Scientist: Our starting point is a 66-residue minibinder against an ASCH domain-containing protein from Acidilobus.
Target: MARSLSMLTVKKKYLKLILSGRKTSTIRLGNLQVRGRYLKVVSSGRPVAVVRVEEVIHKKVKDLTDEDAELDGFSGLAELFRELRSIYGDFMLEDDITIIRFSLVRAIEGSEAGGNHGAPRGRISTRGVDVNRTSLQSQIKRAERR
Starting design: NPPPIPSDEALEEMYRAVYGEEPTMEQMLEFFLMLWGPVEIPEGMTPEEALRYAKEKAAERRRAQQ

Predicted complex (target, then binder):
């Protein structure tokens, strides 16, 4: 039975590649599933983007190609394998891998590389007190006049 | 190119992916404005009306970038 993936945890350098469109897939060791059409991208413990899952591909390590590596943001298989060893240590050519192909929906405010929606920090890391939403509150105040 | 304006269902799915809970309509509006950008909301709208208005304005903005 395949394990479910609920988020994409990425290092800061790979977040920049996602936000620029250079990285449109991620390769994970194991046989993984994605339950919904969207995943949050997490960096340094914080949600920083939302991606739409376009395709989930299951292969063996031995079947990875240079194209797979390039869509993951690497120059080719050599760089990809160095990164996979860095993350997972030793693995076998017959081990299962999962490729998740995705497209960026939006960066979430406060992301380092591409927070283009401009709004102040949202509720992503806060509790349920929403009356403190500065930009939304400012819009309501400016529109509300006697 | 800016992403297409999501349906309410898609926006709800995105909210669940980020927060792990069902949004209220007010939370949907706040979430939409956070992701697609601020909009001046006319006085007297319900959250549902405001969301429809915000989506329309975001769509106009998107078309203008053609």
């Amino acid at each position: 039975m395949a394990r479910s993936l609920s988020m994409l945890t990425v290092k800061k350098k790979y977040l920049k590649l996602i936000l620029s469109g250079r990285k449109t897939s991620t390769i994970r060791l194991g046989n993984l599933q994605v339950r919904g059409r969207y995943l949050k991208v997490v960096s340094s413990g914080r949600p920083v983007a939302v991606v739409r899952v376009e395709e989930v591909i299951h292969k063996k390590v031995k079947d990875l190609t240079d194209e797979d590596a390039e869509l993951d943001g690497f120059s080719g298989l050599a760089e990809l394998f160095r990164e996979l060893r860095s993350i997972y240590g030793d693995f076998m050519l017959e081990d299962d891998i999962t490729i998740i192909r995705f497209s960026l929906v939006r960066a979430i405010e406060g992301s380092e590389a591409g927070g283009n929606h401009g709004a102040p920090r949202g509720r992503i890391s806060t509790r349920g007190v929403d009356v403190n939403r500065t930009s939304l509150q400012s819009q309501i105040k400016r529109a509300e006049r006697r | 190119n800016p992403p297409p304006i999501p349906s309410d269902e898609a926006l709800e799915e995105m909210y669940r992916a980020v927060y792990g809970e069902e949004p209220t309509m007010e939370q949907m509006l706040e979430f939409f404005l956070m992701l697609w950008g601020p909009v001046e909301i006319p006085e007297g709208m319900t959250p549902e009306e405001a969301l429809r208005y915000a989506k329309e304005k975001a769509a106009e903005r998107r078309r203008a970038q053609q």
How does this design sit on the target?

Colleague: Nowhere we can trust. The binder is built from three helices joined by loops, but its placement is too uncertain to read any contact from it. Remember too that a structure prediction model produced every pose and every binding result we discuss; none was measured.

Scientist: The first mutant is Met14Tyr/Ala17Tyr, two swaps on the binder's helix 1. What happens?

Colleague: It is predicted to bind more weakly than the starting design, which stays the best design so far. Neither version has a trustworthy pose, so the contacts can't explain the drop. Two large aromatic rings replace a flexible side chain and a very small one, and I can only infer that the added bulk is unwelcome.

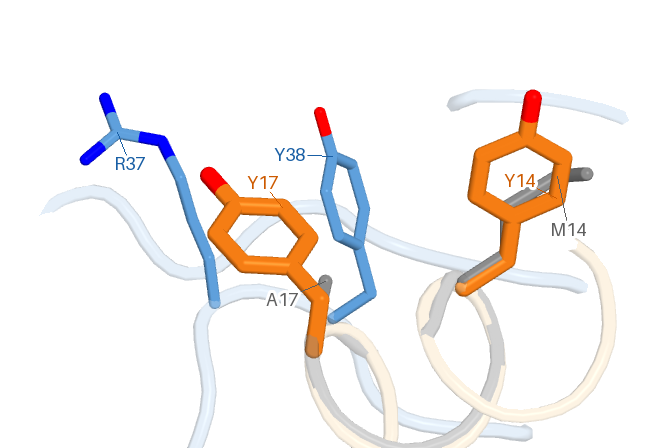
Close-up of Met14Tyr/Ala17Tyr near target residues Arg37 and Tyr38, with the old side chains gray, the new ones orange and the target's residues blue; the old binder is laid onto the new pose. Each close-up shows one of several predicted models, with close polar atoms joined by dashes; the text follows the consensus of the predictions, so the two can differ.

Scientist: Next, still on helix 1, Ala10Asp puts an acid where there was a small methyl group.

Colleague: Predicted affinity increases, and this mutant becomes the best design so far. The pose can now be read: the binder's Asp10 hydrogen-bonds to the target's Tyr38 and rests against it. Alanine's side chain can't hydrogen-bond, so the new polar group is a likely reason for the gain.

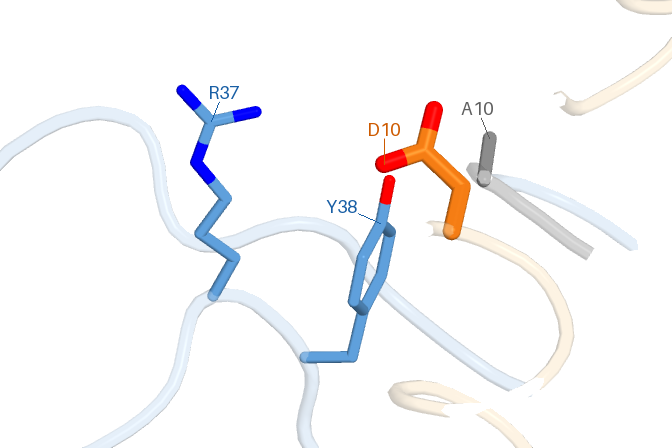
Close-up of Ala10Asp near target residues Arg37 and Tyr38.

Scientist: Asp10Glu/Leu35Arg lengthens that acid and puts a positive charge on helix 2. Does it hold up?

Colleague: No, it falls far behind in the prediction, so the Ala10Asp design is kept. Before the change, Leu35 bonds through its backbone to the target's Arg106 and lies against Arg106 and Ile108. Afterwards the pose can't be trusted. An arginine facing another arginine should be repelled, which may be part of it, but the two swaps came together and can't be separated.

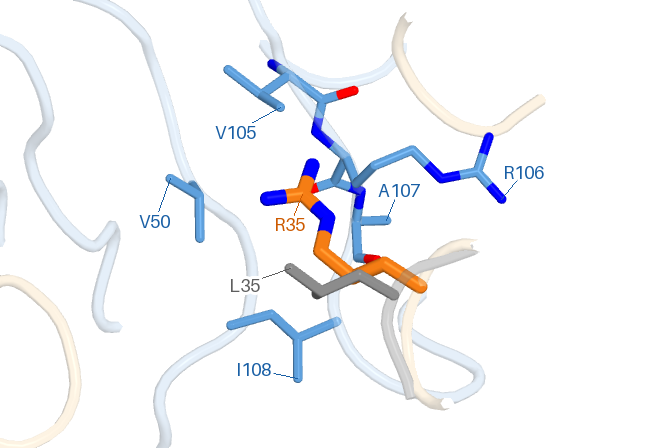
Close-up of Leu35Arg near target residues Val50, Val105, Arg106, Ala107 and Ile108, with the mutant laid onto the earlier design's pose.

Scientist: Glu30Lys reverses a charge, also on helix 2. What does that do?

Colleague: Almost nothing: predicted affinity is about level, and the best design so far stays. Glu30 only grazes the target's Ile124, and Lys30 only grazes Asp130. The pose shifts and Asp10 loses its hydrogen bond to Tyr38. With so little contact either way, position 30 probably lies at the edge of the interface.

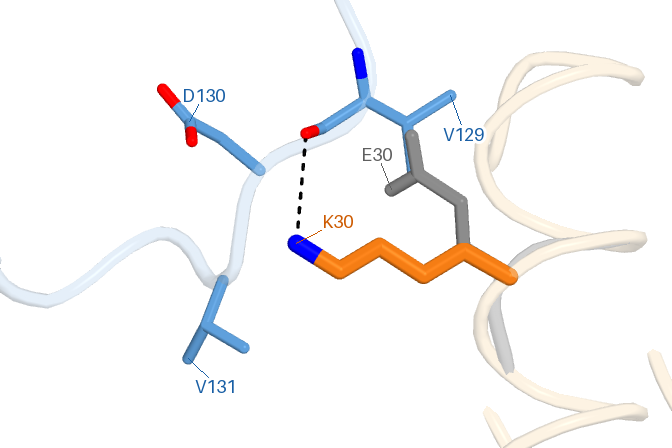
Close-up of Glu30Lys near target residues Val129, Asp130 and Val131, with the old binder laid onto the new pose.

Scientist: Tyr19Gly removes a whole side chain near the end of helix 1. Is it missed?

Colleague: Badly. The mutant is predicted to bind far more weakly, and it is not carried forward. Tyr19 has no steady contact with the target here, yet without it the pose is no longer reliable. I infer that the large aromatic side chain matters, though the contacts don't show how.

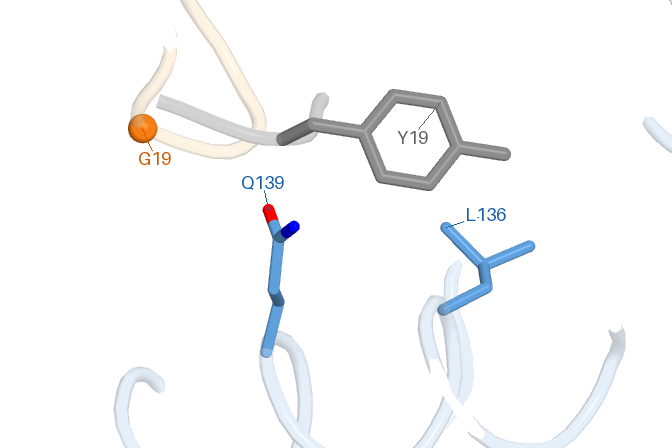
Close-up of Tyr19Gly near target residues Leu136 and Gln139, with the mutant laid onto the earlier design's pose.

Scientist: Leu29Ala/Leu35Ile stays greasy at both positions on helix 2. Is that gentle enough?

Colleague: It is expected to hurt a great deal, so the Ala10Asp design still leads. Leu29 had no steady contact, while Leu35 held Arg106 and Ile108; now no dependable pose remains. Alanine gives up much of leucine's apolar surface, and isoleucine has a different shape. Either could matter, and this pair can't say which.

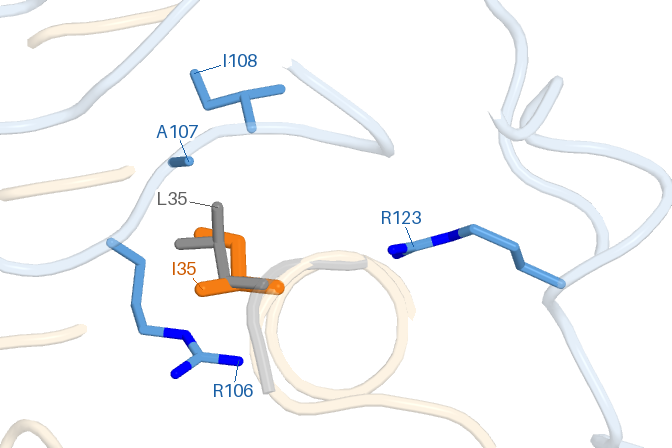
Close-up of Leu35Ile near target residues Arg106, Ala107, Ile108 and Arg123, with the mutant laid onto the earlier design's pose.

Scientist: Leu33Phe/Glu40Gln adds a ring on helix 2 and removes a charge from the loop after it.

Colleague: This one comes out ahead in the prediction and is the new best design so far. The contacts don't explain it: neither position touches the target steadily before or after, though the pose shifts. Phenylalanine offers more apolar surface and glutamine is neutral, but credit can't be divided between them.

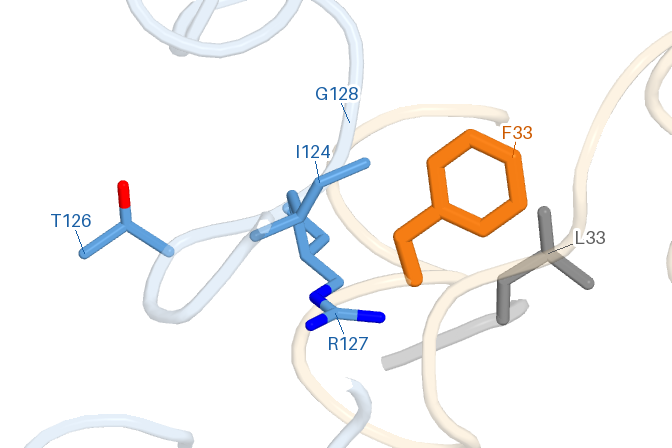
Close-up of Leu33Phe near target residues Ile124, Thr126, Arg127 and Gly128.

Scientist: Val18Ala/Arg61Tyr trims helix 1 and changes a residue on helix 3. How does it fare?

Colleague: Predicted affinity decreases sharply, and the swaps are dropped. Val18 had bonded through its backbone to the target's Lys40 and rested on Ile108; Arg61 had no steady contact. The mutant has no reliable pose. Alanine's smaller apolar surface is a plausible cause, but Arg61Tyr can't be excluded.

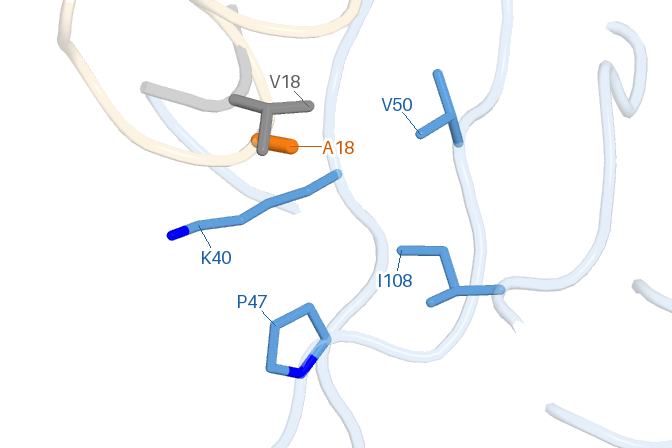
Close-up of Val18Ala near target residues Lys40, Pro47, Val50 and Ile108.

Scientist: Asp10Leu/Phe33Leu makes position 10 greasy and returns position 33 to its original leucine.

Colleague: The mutant is predicted to bind far more weakly, so the best design so far is unchanged. Asp10 had been lying against Tyr38, and Phe33 had no steady contact; afterwards the placement is uncertain. Losing the acid's charge is a reasonable suspect, although both swaps may contribute.

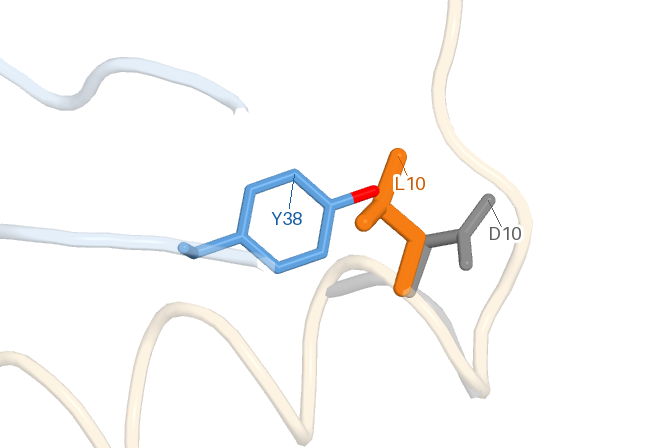
Close-up of Asp10Leu near target residue Tyr38, with the mutant laid onto the earlier design's pose.

Scientist: What about Gln40His, in the loop after helix 2?

Colleague: The prediction barely moves, and the swap isn't kept. Gln40 had no steady contact, whereas His40 settles against the target's Asp130 as the pose shifts. One new contact at this position evidently adds little, perhaps because the shift offsets it.

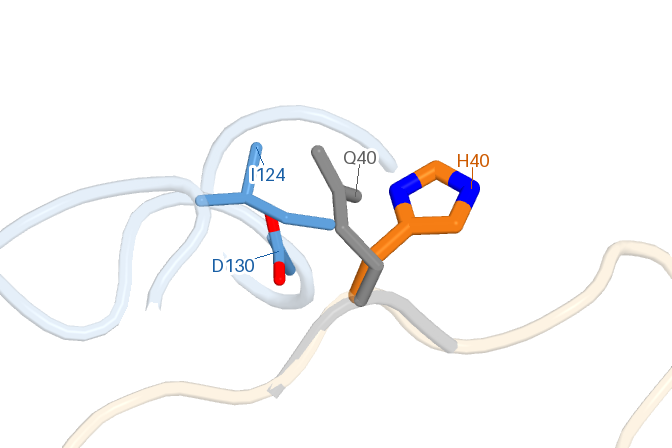
Close-up of Gln40His near target residues Ile124 and Asp130, with the old binder laid onto the new pose.

Scientist: Asp10Ile tests position 10 alone. Can a greasy side chain do the job?

Colleague: Not as well: it comes out behind in the prediction, and Asp10 stays. Ile10 still rests on Tyr38, and Glu30 gains contact with Ile124, but Trp36 loses Val105 as the pose shifts. Isoleucine covers the tyrosine yet has neither charge nor polar group, which probably counts against it.

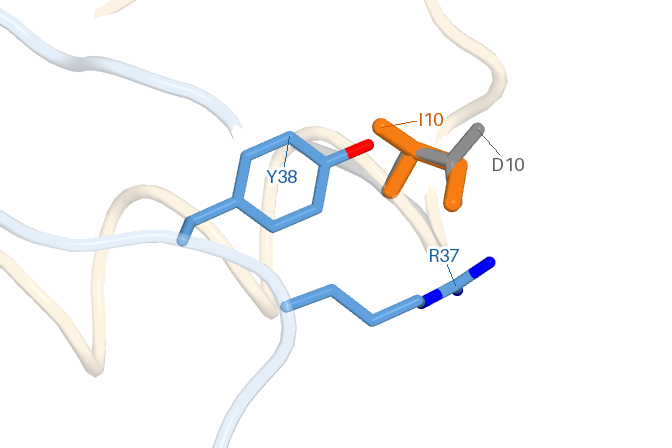
Close-up of Asp10Ile near target residues Arg37 and Tyr38, with the old binder laid onto the new pose.

Scientist: Glu13Gln, on the same helix, keeps the size and loses the charge.

Colleague: Predicted affinity decreases, so Glu13 remains. Both side chains lie against Tyr38, and the mutant even gains a contact between Ala17 and Leu39. What is missing is the negative charge, which I'd expect to be useful close to the target's Arg37.

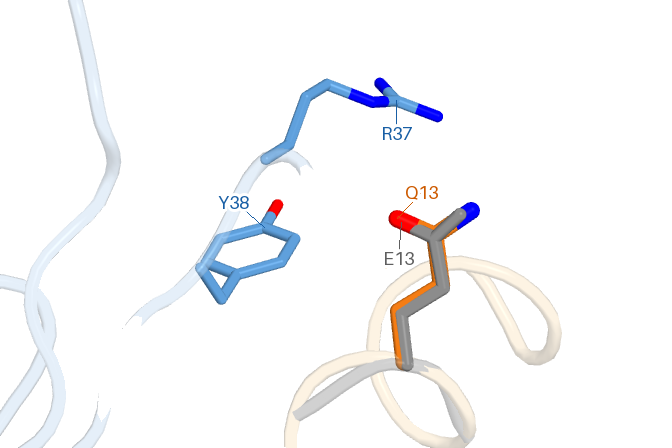
Close-up of Glu13Gln near target residues Arg37 and Tyr38, with the old binder laid onto the new pose.

Scientist: Met34Tyr puts an aromatic ring on helix 2, where methionine lightly touches the target. Any gain?

Colleague: In contacts, yes; in the prediction, no. It is expected to bind more weakly and isn't carried forward. Met34 brushes Ala107, Ile108 and Glu109, while Tyr34 sits firmly against Ile108 and Glu109 and hydrogen-bonds to Glu109's backbone. The contacts don't account for the loss; the bulkier, more rigid ring may fit poorly.

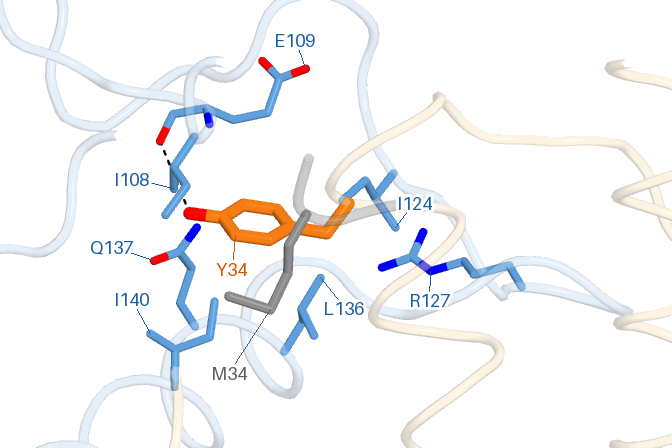
Close-up of Met34Tyr near target residues Ile108, Glu109, Ile124, Arg127, Leu136, Gln137 and Ile140.

Scientist: Trp36Phe swaps one aromatic for a smaller one at the end of helix 2.

Colleague: That mutant is predicted to bind more weakly, and Trp36 is retained. The tryptophan covers the target's Val105 and Arg106; the phenylalanine reaches only Arg106, and Leu35 loses Ile108 as the pose shifts. The smaller ring has less surface to offer, which fits the result.

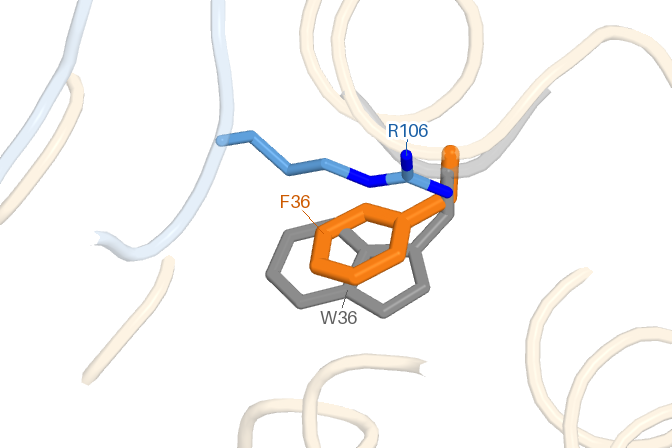
Close-up of Trp36Phe near target residue Arg106, with the old binder laid onto the new pose.

Scientist: Val18Trp goes the other way on helix 1, from a modest side chain to the largest.

Colleague: Predicted affinity increases by a wide margin, making this the new best design so far. The backbone bond to Lys40 survives, and Trp18 spreads over Pro47, Val48, Ala49, Val50 and Ile108, where valine met only Ile108. Pro3 loses Arg106 and Leu35 loses Ile108, but the broad apolar surface gained probably outweighs that.

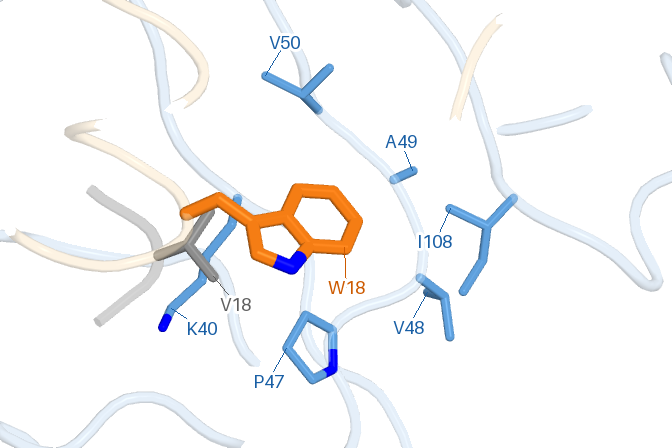
Close-up of Val18Trp near target residues Lys40, Pro47, Val48, Ala49, Val50 and Ile108.

Scientist: Val39Ala is a small trim in the loop after helix 2. Does it register?

Colleague: Hardly: predicted binding is about the same, and the Val18Trp design stays in front. Neither side chain has a steady contact with the target, although the pose shifts. A residue that far from the action can probably shrink without much consequence.

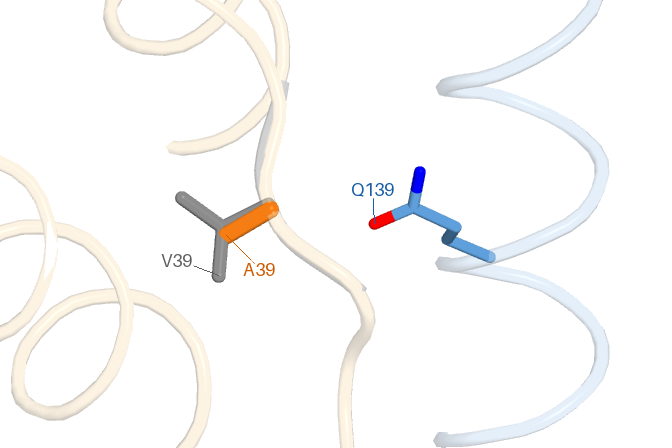
Close-up of Val39Ala near target residue Gln139, with the old binder laid onto the new pose.

Scientist: Ala17Leu enlarges a small residue in the middle of helix 1's contact face.

Colleague: It drops far behind in the prediction, so Ala17 stays. Yet the contact list grows: Ala17 touches only Tyr38, while Leu17 reaches Ser6, Tyr38 and Leu39 and bonds through its backbone to Lys40. Glu13, Glu26 and Leu29 gain contacts too. None of that explains the loss; perhaps the larger side chain forces the shift seen in the pose.

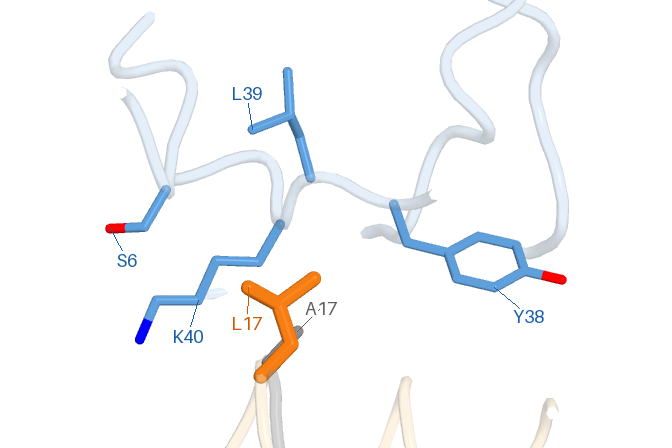
Close-up of Ala17Leu near target residues Ser6, Tyr38, Leu39 and Lys40, with the old binder laid onto the new pose.

Scientist: Tyr19Gln returns to position 19, this time with a polar side chain.

Colleague: The mutant is predicted to bind far more weakly and is set aside. In the best design so far, Tyr19's side chain hydrogen-bonds to the backbone of the target's Arg127 and lies against that residue. Gln19 merely grazes Ser6, in a different pose. Glutamine can hydrogen-bond but has no aromatic ring, which is probably what is missed.

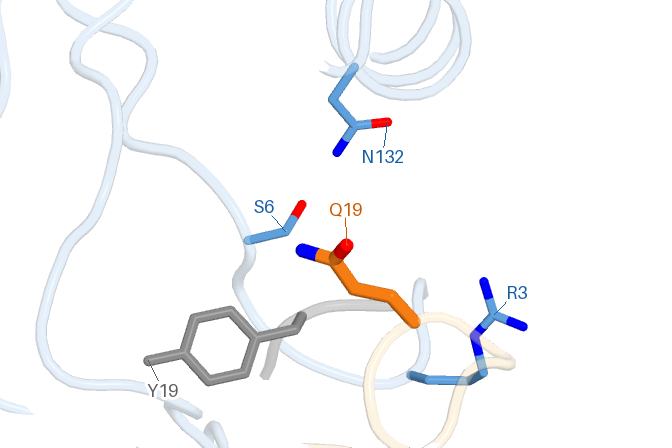
Close-up of Tyr19Gln near target residues Arg3, Ser6 and Asn132, with the old binder laid onto the new pose.

Scientist: And Asp10Asn, which keeps the shape of the acid but not its charge?

Colleague: It is expected to hurt badly, and Asp10 is kept. The aspartate forms a salt bridge with the target's Arg37, hydrogen-bonds to Tyr38 and rests on it. With asparagine, the pose is no longer dependable. Since the two are so alike in size, the lost negative charge is the likely reason.

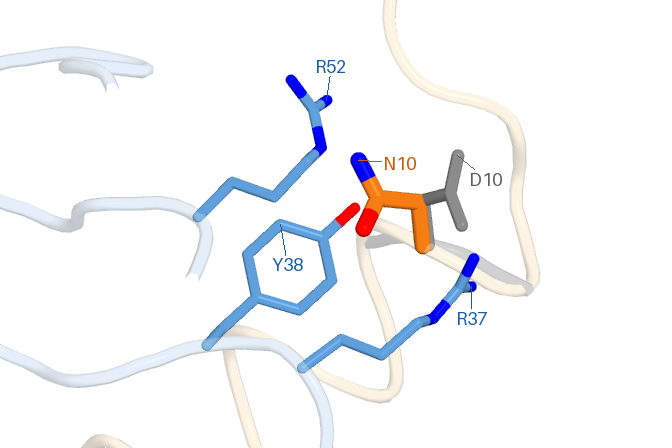
Close-up of Asp10Asn near target residues Arg37, Tyr38 and Arg52, with the mutant laid onto the earlier design's pose.

Scientist: So which design finishes in front, and how does it sit?

Colleague: The Val18Trp mutant, which also carries Ala10Asp, Leu33Phe and Glu40Gln. It is predicted to bind far more tightly than the starting design, in a pose that is now confident.
Final design: NPPPIPSDEDLEEMYRAWYGEEPTMEQMLEFFFMLWGPVQIPEGMTPEEALRYAKEKAAERRRAQQ

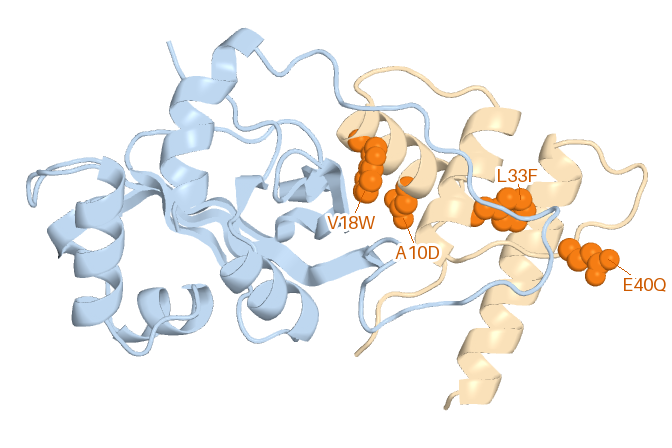
The whole final complex, with the target pale blue, the binder pale orange and the side chains that differ from the start shown as orange spheres.

Scientist: What does this target want from a binder, then?

Colleague: The predictions favor a helix 1 with acids at one end and aromatics at the other. Asp10 and Glu13 both pair with Arg37 and rest on Tyr38. Keep the charge: neutral swaps at either position come out behind. Glutamate at 10 also fails, but only alongside Leu35Arg, so that verdict is open.

Position 18 favors a broad aromatic over the strand residues Pro47 to Val50 and Ile108. Position 19 favors tyrosine, which holds Arg127; glycine and glutamine both fall far behind. Position 17 should stay small: leucine loses heavily there, and tyrosine loses when paired with Met14Tyr.

On helix 2, keep Trp36 over Val105 and Arg106, and Met34 against Ile108. Leucine at 35 looks sensible beside Arg106, though both of its replacements came with another swap. Phe33 touches Ile124 in the final pose, but its benefit can't be separated from that of Gln40.

Positions 30, 39 and 40 tolerate the single swaps tried, so they offer little leverage. Above all, avoid judging by contact count: Met34Tyr and Ala17Leu both gain contacts and are still predicted to bind more weakly.